Editing a minibinder against a Bacteroidota globin

The target was a globin from Bacteroidota, possibly one domain of a larger protein. Its site comprised a helical surface, where hydrophobic side chains lay among charged ones, and neighboring loops, including a C-terminal stretch rich in glycine, proline and tryptophan.

Target sequence: MKTIPSLYEWAGGMPVFESMMMRFYDKVLLDPLLEPVFKHMSSDHRLHVAHFFAEVFGGPAFYSTSEGSHFKMIQHHIGKHLTEAHRKQWIHLLVETADELELPDDPEFRSAFMAYVEWGTRLALINSNLDEVPLAEDEPMPKWGWGVPGGPYLG

Starting binder, 88 residues: MSRREARRRYIRRIFEEADKAYEDLADNMEERFRKKGFSEEDQERAERAVDYMGIEYIRIFAYQARLLLRLDDDDDDDDDDFFDFFRR

Structure prediction before any mutation:
Amino acid sequence: MKTIPSLYEWAGGMPVFESMMMRFYDKVLLDPLLEPVFKHMSSDHRLHVAHFFAEVFGGPAFYSTSEGSHFKMIQHHIGKHLTEAHRKQWIHLLVETADELELPDDPEFRSAFMAYVEWGTRLALINSNLDEVPLAEDEPMPKWGWGVPGGPYLG
Amino acid sequence: MSRREARRRYIRRIFEEADKAYEDLADNMEERFRKKGFSEEDQERAERAVDYMGIEYIRIFAYQARLLLRLDDDDDDDDDDFFDFFRR
Repeated sequence: MKTIPSLYEWAGGMPVFESMMMRFYDKVLLDPLLEPVFKHMSSDHRLHVAHFFAEVFGGPAFYSTSEGSHFKMIQHHIGKHLTEAHRKQWIHLLVETADELELPDDPEFRSAFMAYVEWGTRLALINSNLDEVPLAEDEPMPKWGWGVPGGPYLG
Repeated sequence: MSRREARRRYIRRIFEEADKAYEDLADNMEERFRKKGFSEEDQERAERAVDYMGIEYIRIFAYQARLLLRLDDDDDDDDDDFFDFFRR
């Protein structure tokens, strides 16, 4: 069959995203730089981030239908005043987690994964210094893929 | 500052960050694959994959810009507003 898998399918589906977020946030809560930012996170935060990530990568719409929205994800960052040091350490711990859990290590997946993370964390950083959300409440979720033309599976 | 101006400034800011994100991506992926001892073939695959991500950034940004223009009801304005978007 000619169907190209989503990044979500290629990564191994929801169990992988949930495991990654659980282990990742264990590292965050032990990290001296990041712990102060995340120590008051809600008990279901890790699950919500896993569902958000999965949905962005082509997985089921669990986050946007019952847990949050693109608007609410941005709203969570308003006024937090994050720094470049926070952003880089967050990425570092996430990549470490992906390696420990043996997420696919092919150049195509890791480039797509890292590209989204570099983009998304920069948006979070910008949003953390805003007073209000610059988008409508019905703003659709971002979607991420393999890039073009034709993607890595069509040649 | 109006909501329309705030949204345009926001999009301009994320445009300016796109070059930084792409540069950091390219550097990070080159270093990663070198450290892992990937073959020259795998390094060439990584370079192409990074190039494709530049296209993905452009697509995501264009989508967000169209959504912001929808919120502003772009039919009331044939004049310079879109052009000013790229100047600020």

The binder met the site with two helices. Helix 1 ran along the target from I126 past R122 to D99 and D105, while helix 2 crossed the target's A115 and W119 and the loop around W144. All structures and binding effects described here were computed, not measured. Each variant was built on and compared with the incumbent, the best design up to that point, and all edits were to the binder.

1. Variant K36I+F38Y+L67F; predicted target binding was preserved. I36 gave up the lysine's salt bridge to target D105. Y38, in the binder's connecting loop, still rested on target P107, and F67 on helix 2 met target E139 and P140 as leucine had. Neither new ring found an additional partner, and the starting design remained the incumbent.

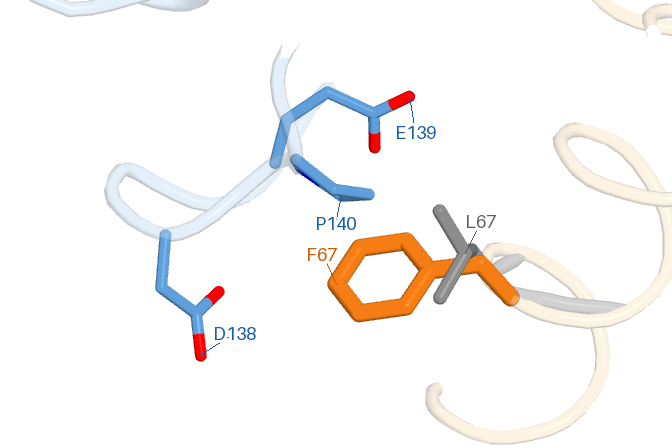
L67F beside target D138, E139 and P140, with the old side chain gray, the new one orange and target residues blue. Here and below, any dashes link polar atoms that lie close in one sampled model; a bond that most other predictions lack is treated as absent in the text.

2. The predicted effect of I14M was neither stronger nor weaker binding. On helix 1, isoleucine had touched target W119 and L123, whereas methionine reached only L123. Contact with W119 from this position therefore seemed dispensable. The edit was not kept.

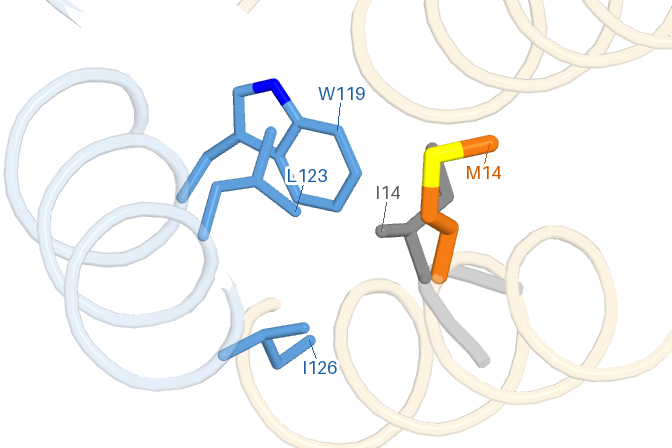
I14M with target W119, L123 and I126.

3. With F38W, the binder was expected to bind more tightly. The loop residue stayed against target P107, and the broader indole plausibly covered the proline ring better. Binder R45 gained packing against target E108, but several helix 1 contacts lapsed, including F33 with target P107, so the contacts alone did not explain the gain. This variant became the incumbent.

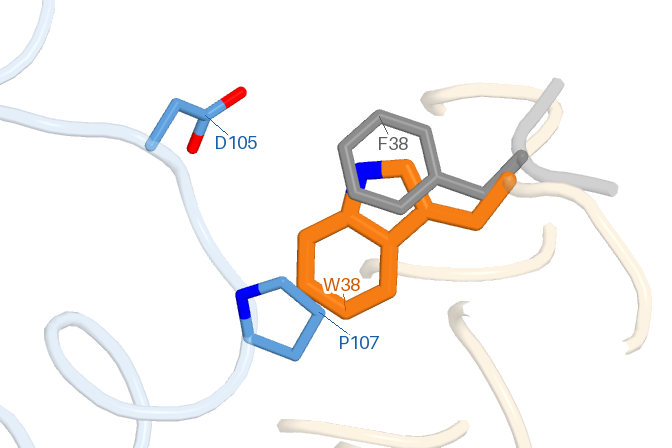
F38W with target D105 and P107.

4. For E17A+M53N+L67R, the prediction was better binding. A17 exchanged a salt bridge with target R122 for simple packing and left target I126. On helix 2, M53 had lain among target A112, A115, W144 and W146; asparagine kept A115 and hydrogen-bonded to the backbone and side chain of target S111. L67 had only grazed target E139, while arginine formed salt bridges with both D138 and E139. Binder Y52 also gained a backbone hydrogen bond to target V148. Better polar pairing may have helped, though no edit could be credited alone. All three were carried forward.

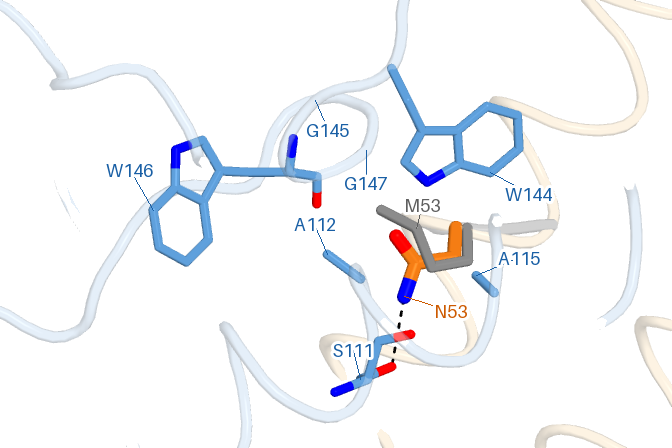
M53N with target S111, A112, A115 and W144 through G147.

5. Adding R32Y+Y52R+Y57M was predicted to make binding far weaker. R32 on helix 1 had paired with target D99 and D105; tyrosine offered hydrogen bonds to D99 and R110, but no charge for that acidic patch. On helix 2, R52 lost the backbone bond to target V148, and M57 lost the tyrosine's bond to the backbone of target A115. Binder A18 also parted from target W119. These losses could not be ranked from this variant alone, and the incumbent stayed.

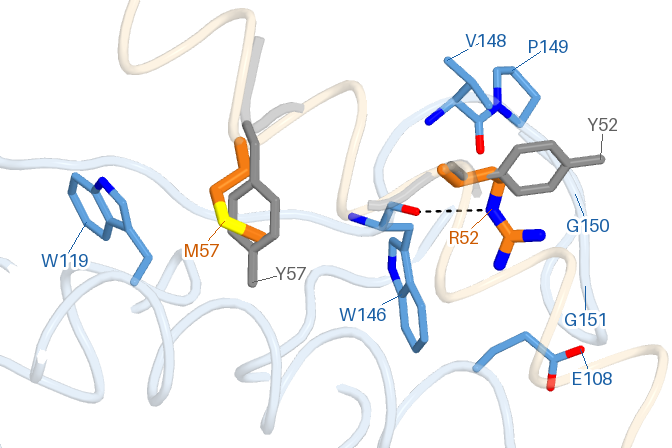
Y52R+Y57M with target E108, W119, W146 and V148 through G151.

6. Variant A21E+D42I+Q64K; modelled binding was greatly diminished. The small A21 on helix 1 had sat against target E118, and glutamate instead paired with target R122. On helix 2, K64 gained a salt bridge to target E139, and I42 stayed on target P107. However, the binder shifted, and its A18 lost target W119. The new charge pairs apparently could not offset a disturbed fit. The edits were dropped.

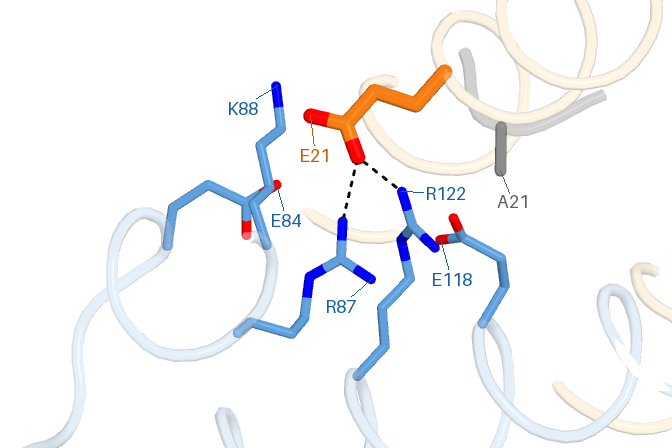
A21E with target R87, E118 and R122, the old binder laid onto the new pose.

7. The computed effect of Y52R alone was little change in binding. Tyrosine had lain along target G147 through G150. Arginine retained G147 and V148 and hydrogen-bonded to the W146 backbone, perhaps compensating for the lost backbone bond to V148. This edit by itself thus did not account for variant 5. It was not adopted.

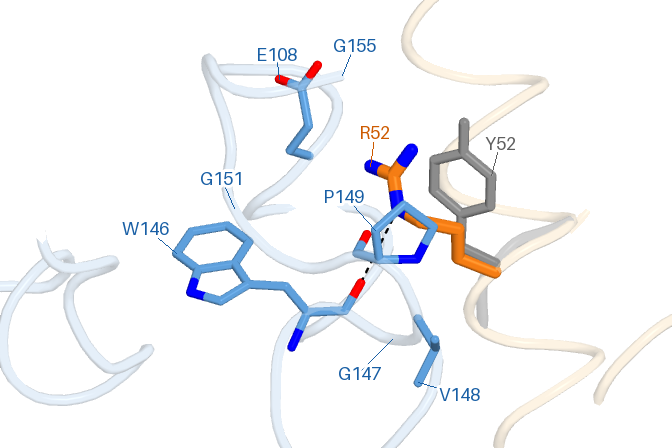
Y52R with target E108 and W146 through P149.

8. With D42Y, the binder was expected to bind about as tightly. Aspartate and tyrosine both leaned on target P107 from the beginning of helix 2, and the ring reached nothing new. The salt bridge from binder K36 to target D99 disappeared, as in variant 7, without evident cost. The incumbent stood.

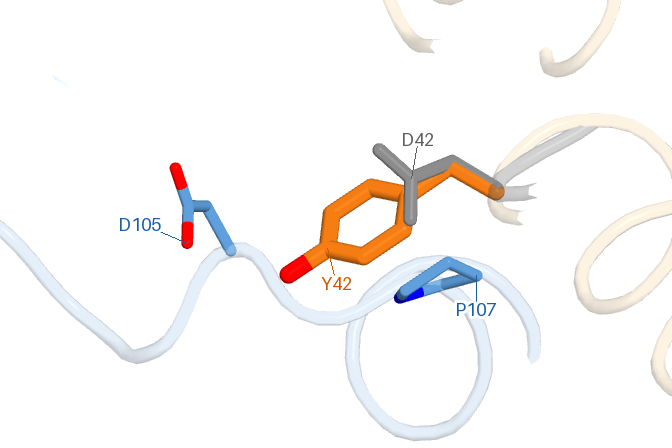
D42Y with target D105 and P107.

9. For K20Q+A21Y+R59F, the prediction was much worse binding. Y21 spread across target A115, E118, W119 and R122, but Q20 nearly let go of R122, and F59 on helix 2 lost the arginine's contact with target V148. Binder A18 again left target W119, and binder E56 left target W144. Bulk at position 21 may have propped the interface open, although the other edits could also have contributed. None was kept.

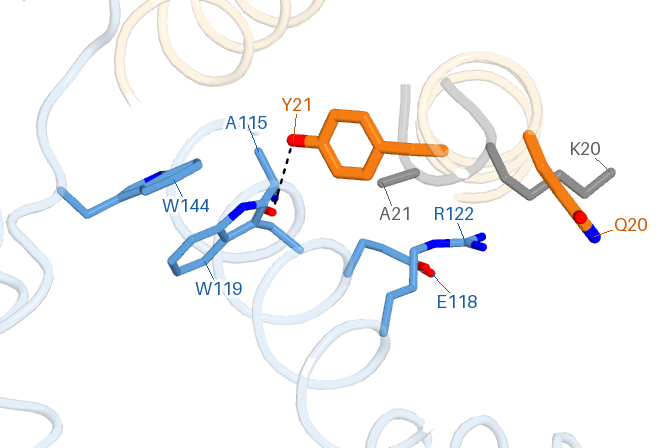
K20Q+A21Y with target A115, E118, W119, R122 and W144.

10. Adding D42F+Y52F+I60V made essentially no difference to predicted binding. F42 still touched target P107, and the smaller V60 on helix 2 still reached target W119 and W144. F52 preserved the tyrosine's loop contacts, including the backbone bond to target V148, suggesting that the hydroxyl was unnecessary. The incumbent was retained.

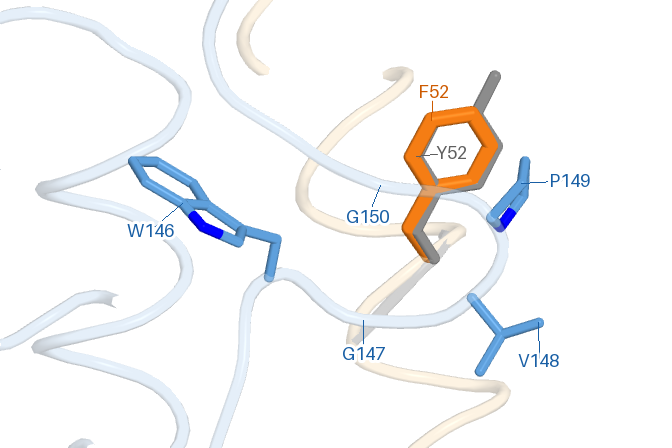
Y52F with target W146 through G150.

11. Variant A21K+R59L+I60M; predicted binding was sharply diminished. K21 placed a positive charge near target R87 and R122, where repulsion was plausible. L59 lost target V148, while M60 kept target W119 and W144. Binder A18 once more lost W119. Positions 21 and 59 had changed together, as in variant 9, so their effects remained entangled. The variant was set aside.

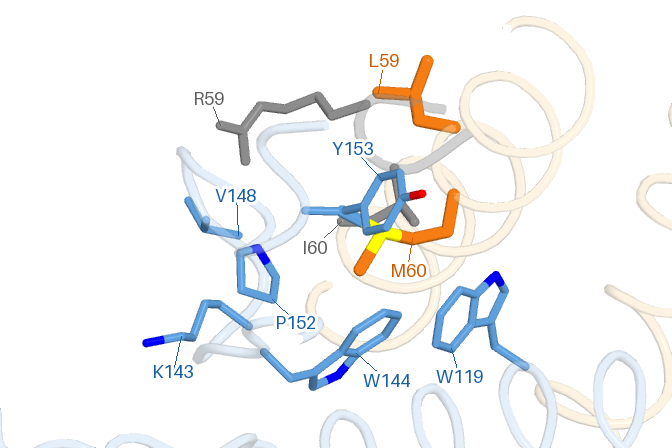
R59L+I60M with target W119, K143, W144 and V148.

12. The expected effect of D24G+N53Y+R67A was about unchanged binding. G24 on helix 1 surrendered salt bridges to target R87 and R122, but also removed a negative charge near target E118. A67 lost its links to target D138 and E139. Y53 traded the hydrogen bonds with target S111 for wider packing and bonds to the backbone of G145, W146 and G147. Gains may have balanced losses, or the lost bridges may have mattered little. The incumbent stayed.

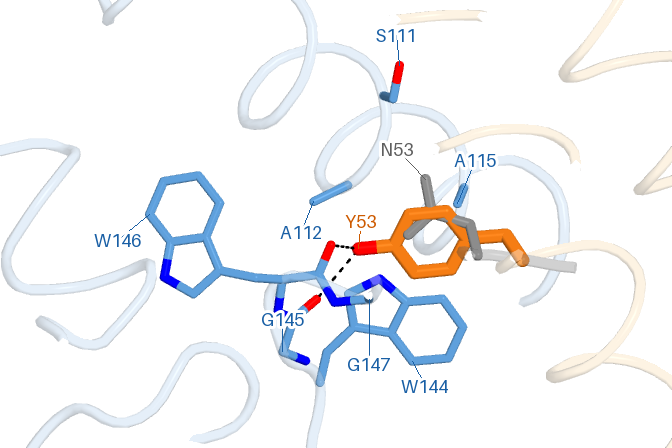
N53Y with target S111, A112, A115 and W144 through G147.

13. With D24W+A49H+R59S, the binder was expected to bind far less tightly. W24 replaced the aspartate's salt bridges with packing against target M114 and E118. H49 on helix 2 kept target E108 and added a bond to the W146 backbone, while S59 lost target V148. Binder N28 lost its bond to E118, and binder A18 its contact with target W119. Since variant 12 had tolerated losing the position 24 bridges, added bulk or the removal of R59 seemed likelier causes. The edits were discarded.

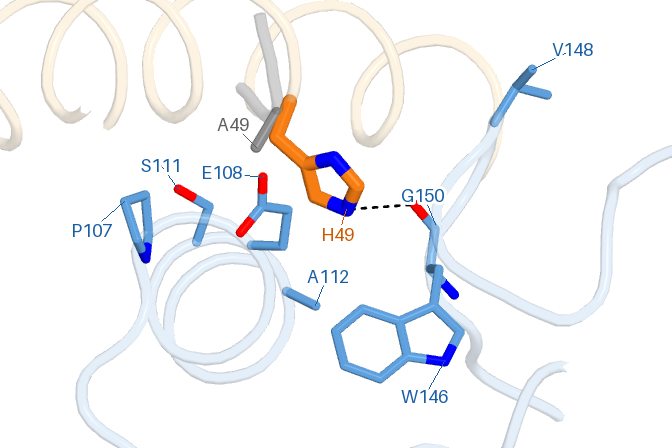
A49H with target E108, S111, A112 and W146.

14. For Y57M alone, the prediction was about the same binding. Methionine stayed against target A115 and W144 but lost W119 and the hydrogen bond to the A115 backbone. With Y52R and Y57M each tolerated singly, the large drop in variant 5 pointed to R32Y or to a combined effect. Y57 was retained.

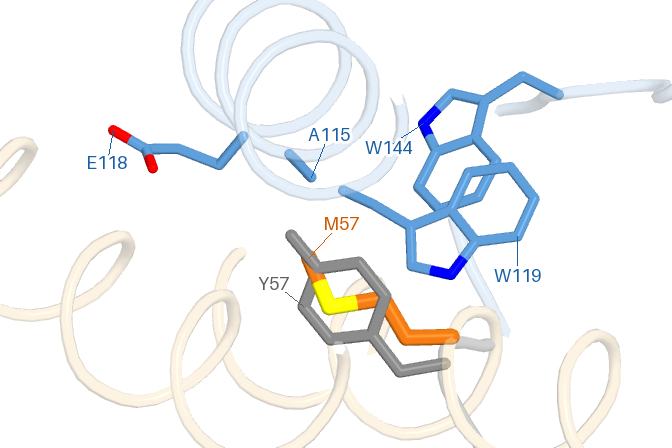
Y57M with target A115, E118, W119 and W144.

15. Adding R32V+K36N+A46L was predicted to make binding weaker. V32 and N36 had no lasting target contact, leaving target D99 and D105 without their salt bridges from helix 1. L46 on helix 2 settled against target P107, which alanine had scarcely reached. Because the K36 bridge had been lost harmlessly before, removal of R32 was the more plausible cause, though it was not isolated. The edits were not kept.

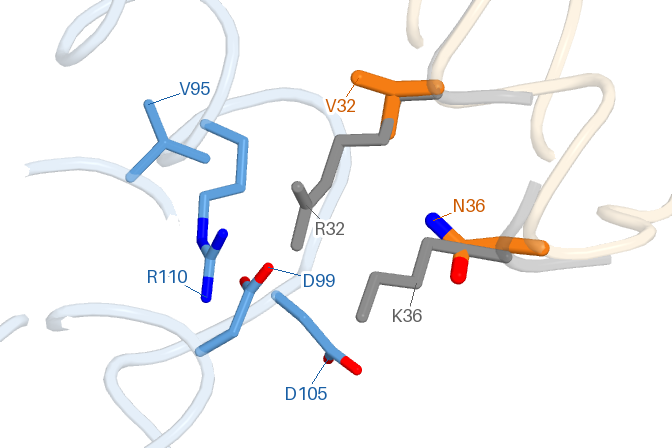
R32V+K36N with target V95, D99, D105 and R110.

The best design overall was variant 4, carrying E17A+F38W+M53N+L67R relative to the start. It was predicted to bind better than the starting design, and its interface was modelled with confidence.

Final sequence: MSRREARRRYIRRIFEAADKAYEDLADNMEERFRKKGWSEEDQERAERAVDYNGIEYIRIFAYQARRLLRLDDDDDDDDDDFFDFFRR

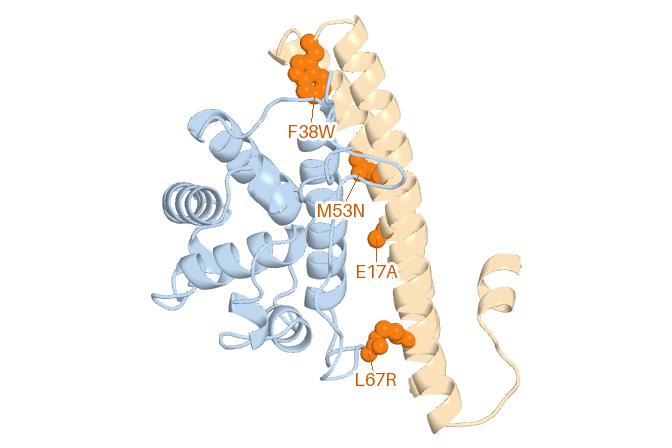
The final complex, with the target pale blue, the binder pale orange and side chains that differ from the start as orange spheres.

For this target, the predictions favored tryptophan at binder position 38 against target P107, the only gain traced to a single edit. They also favored A17, N53 and R67 as a set: a small residue beside target R122, a hydrogen-bond partner for S111 and a cation for D138 and E139. Less directly, they supported keeping alanine at binder position 21 against target E118, arginine at 32 by target D99 and D105, and arginine at 59 along target V148.

Other binder positions allowed more choice. Tyrosine, phenylalanine or arginine served at 52 along the target loop, tyrosine or methionine at 57 and isoleucine or valine at 60 against target W144, and aspartate or an aromatic residue at 42. The predictions disfavored combinations that put bulk or charge at 21 or removed R32 or R59. Every large drop also separated binder A18 from target W119, suggesting that close seating of helix 1 was worth more than extra contacts.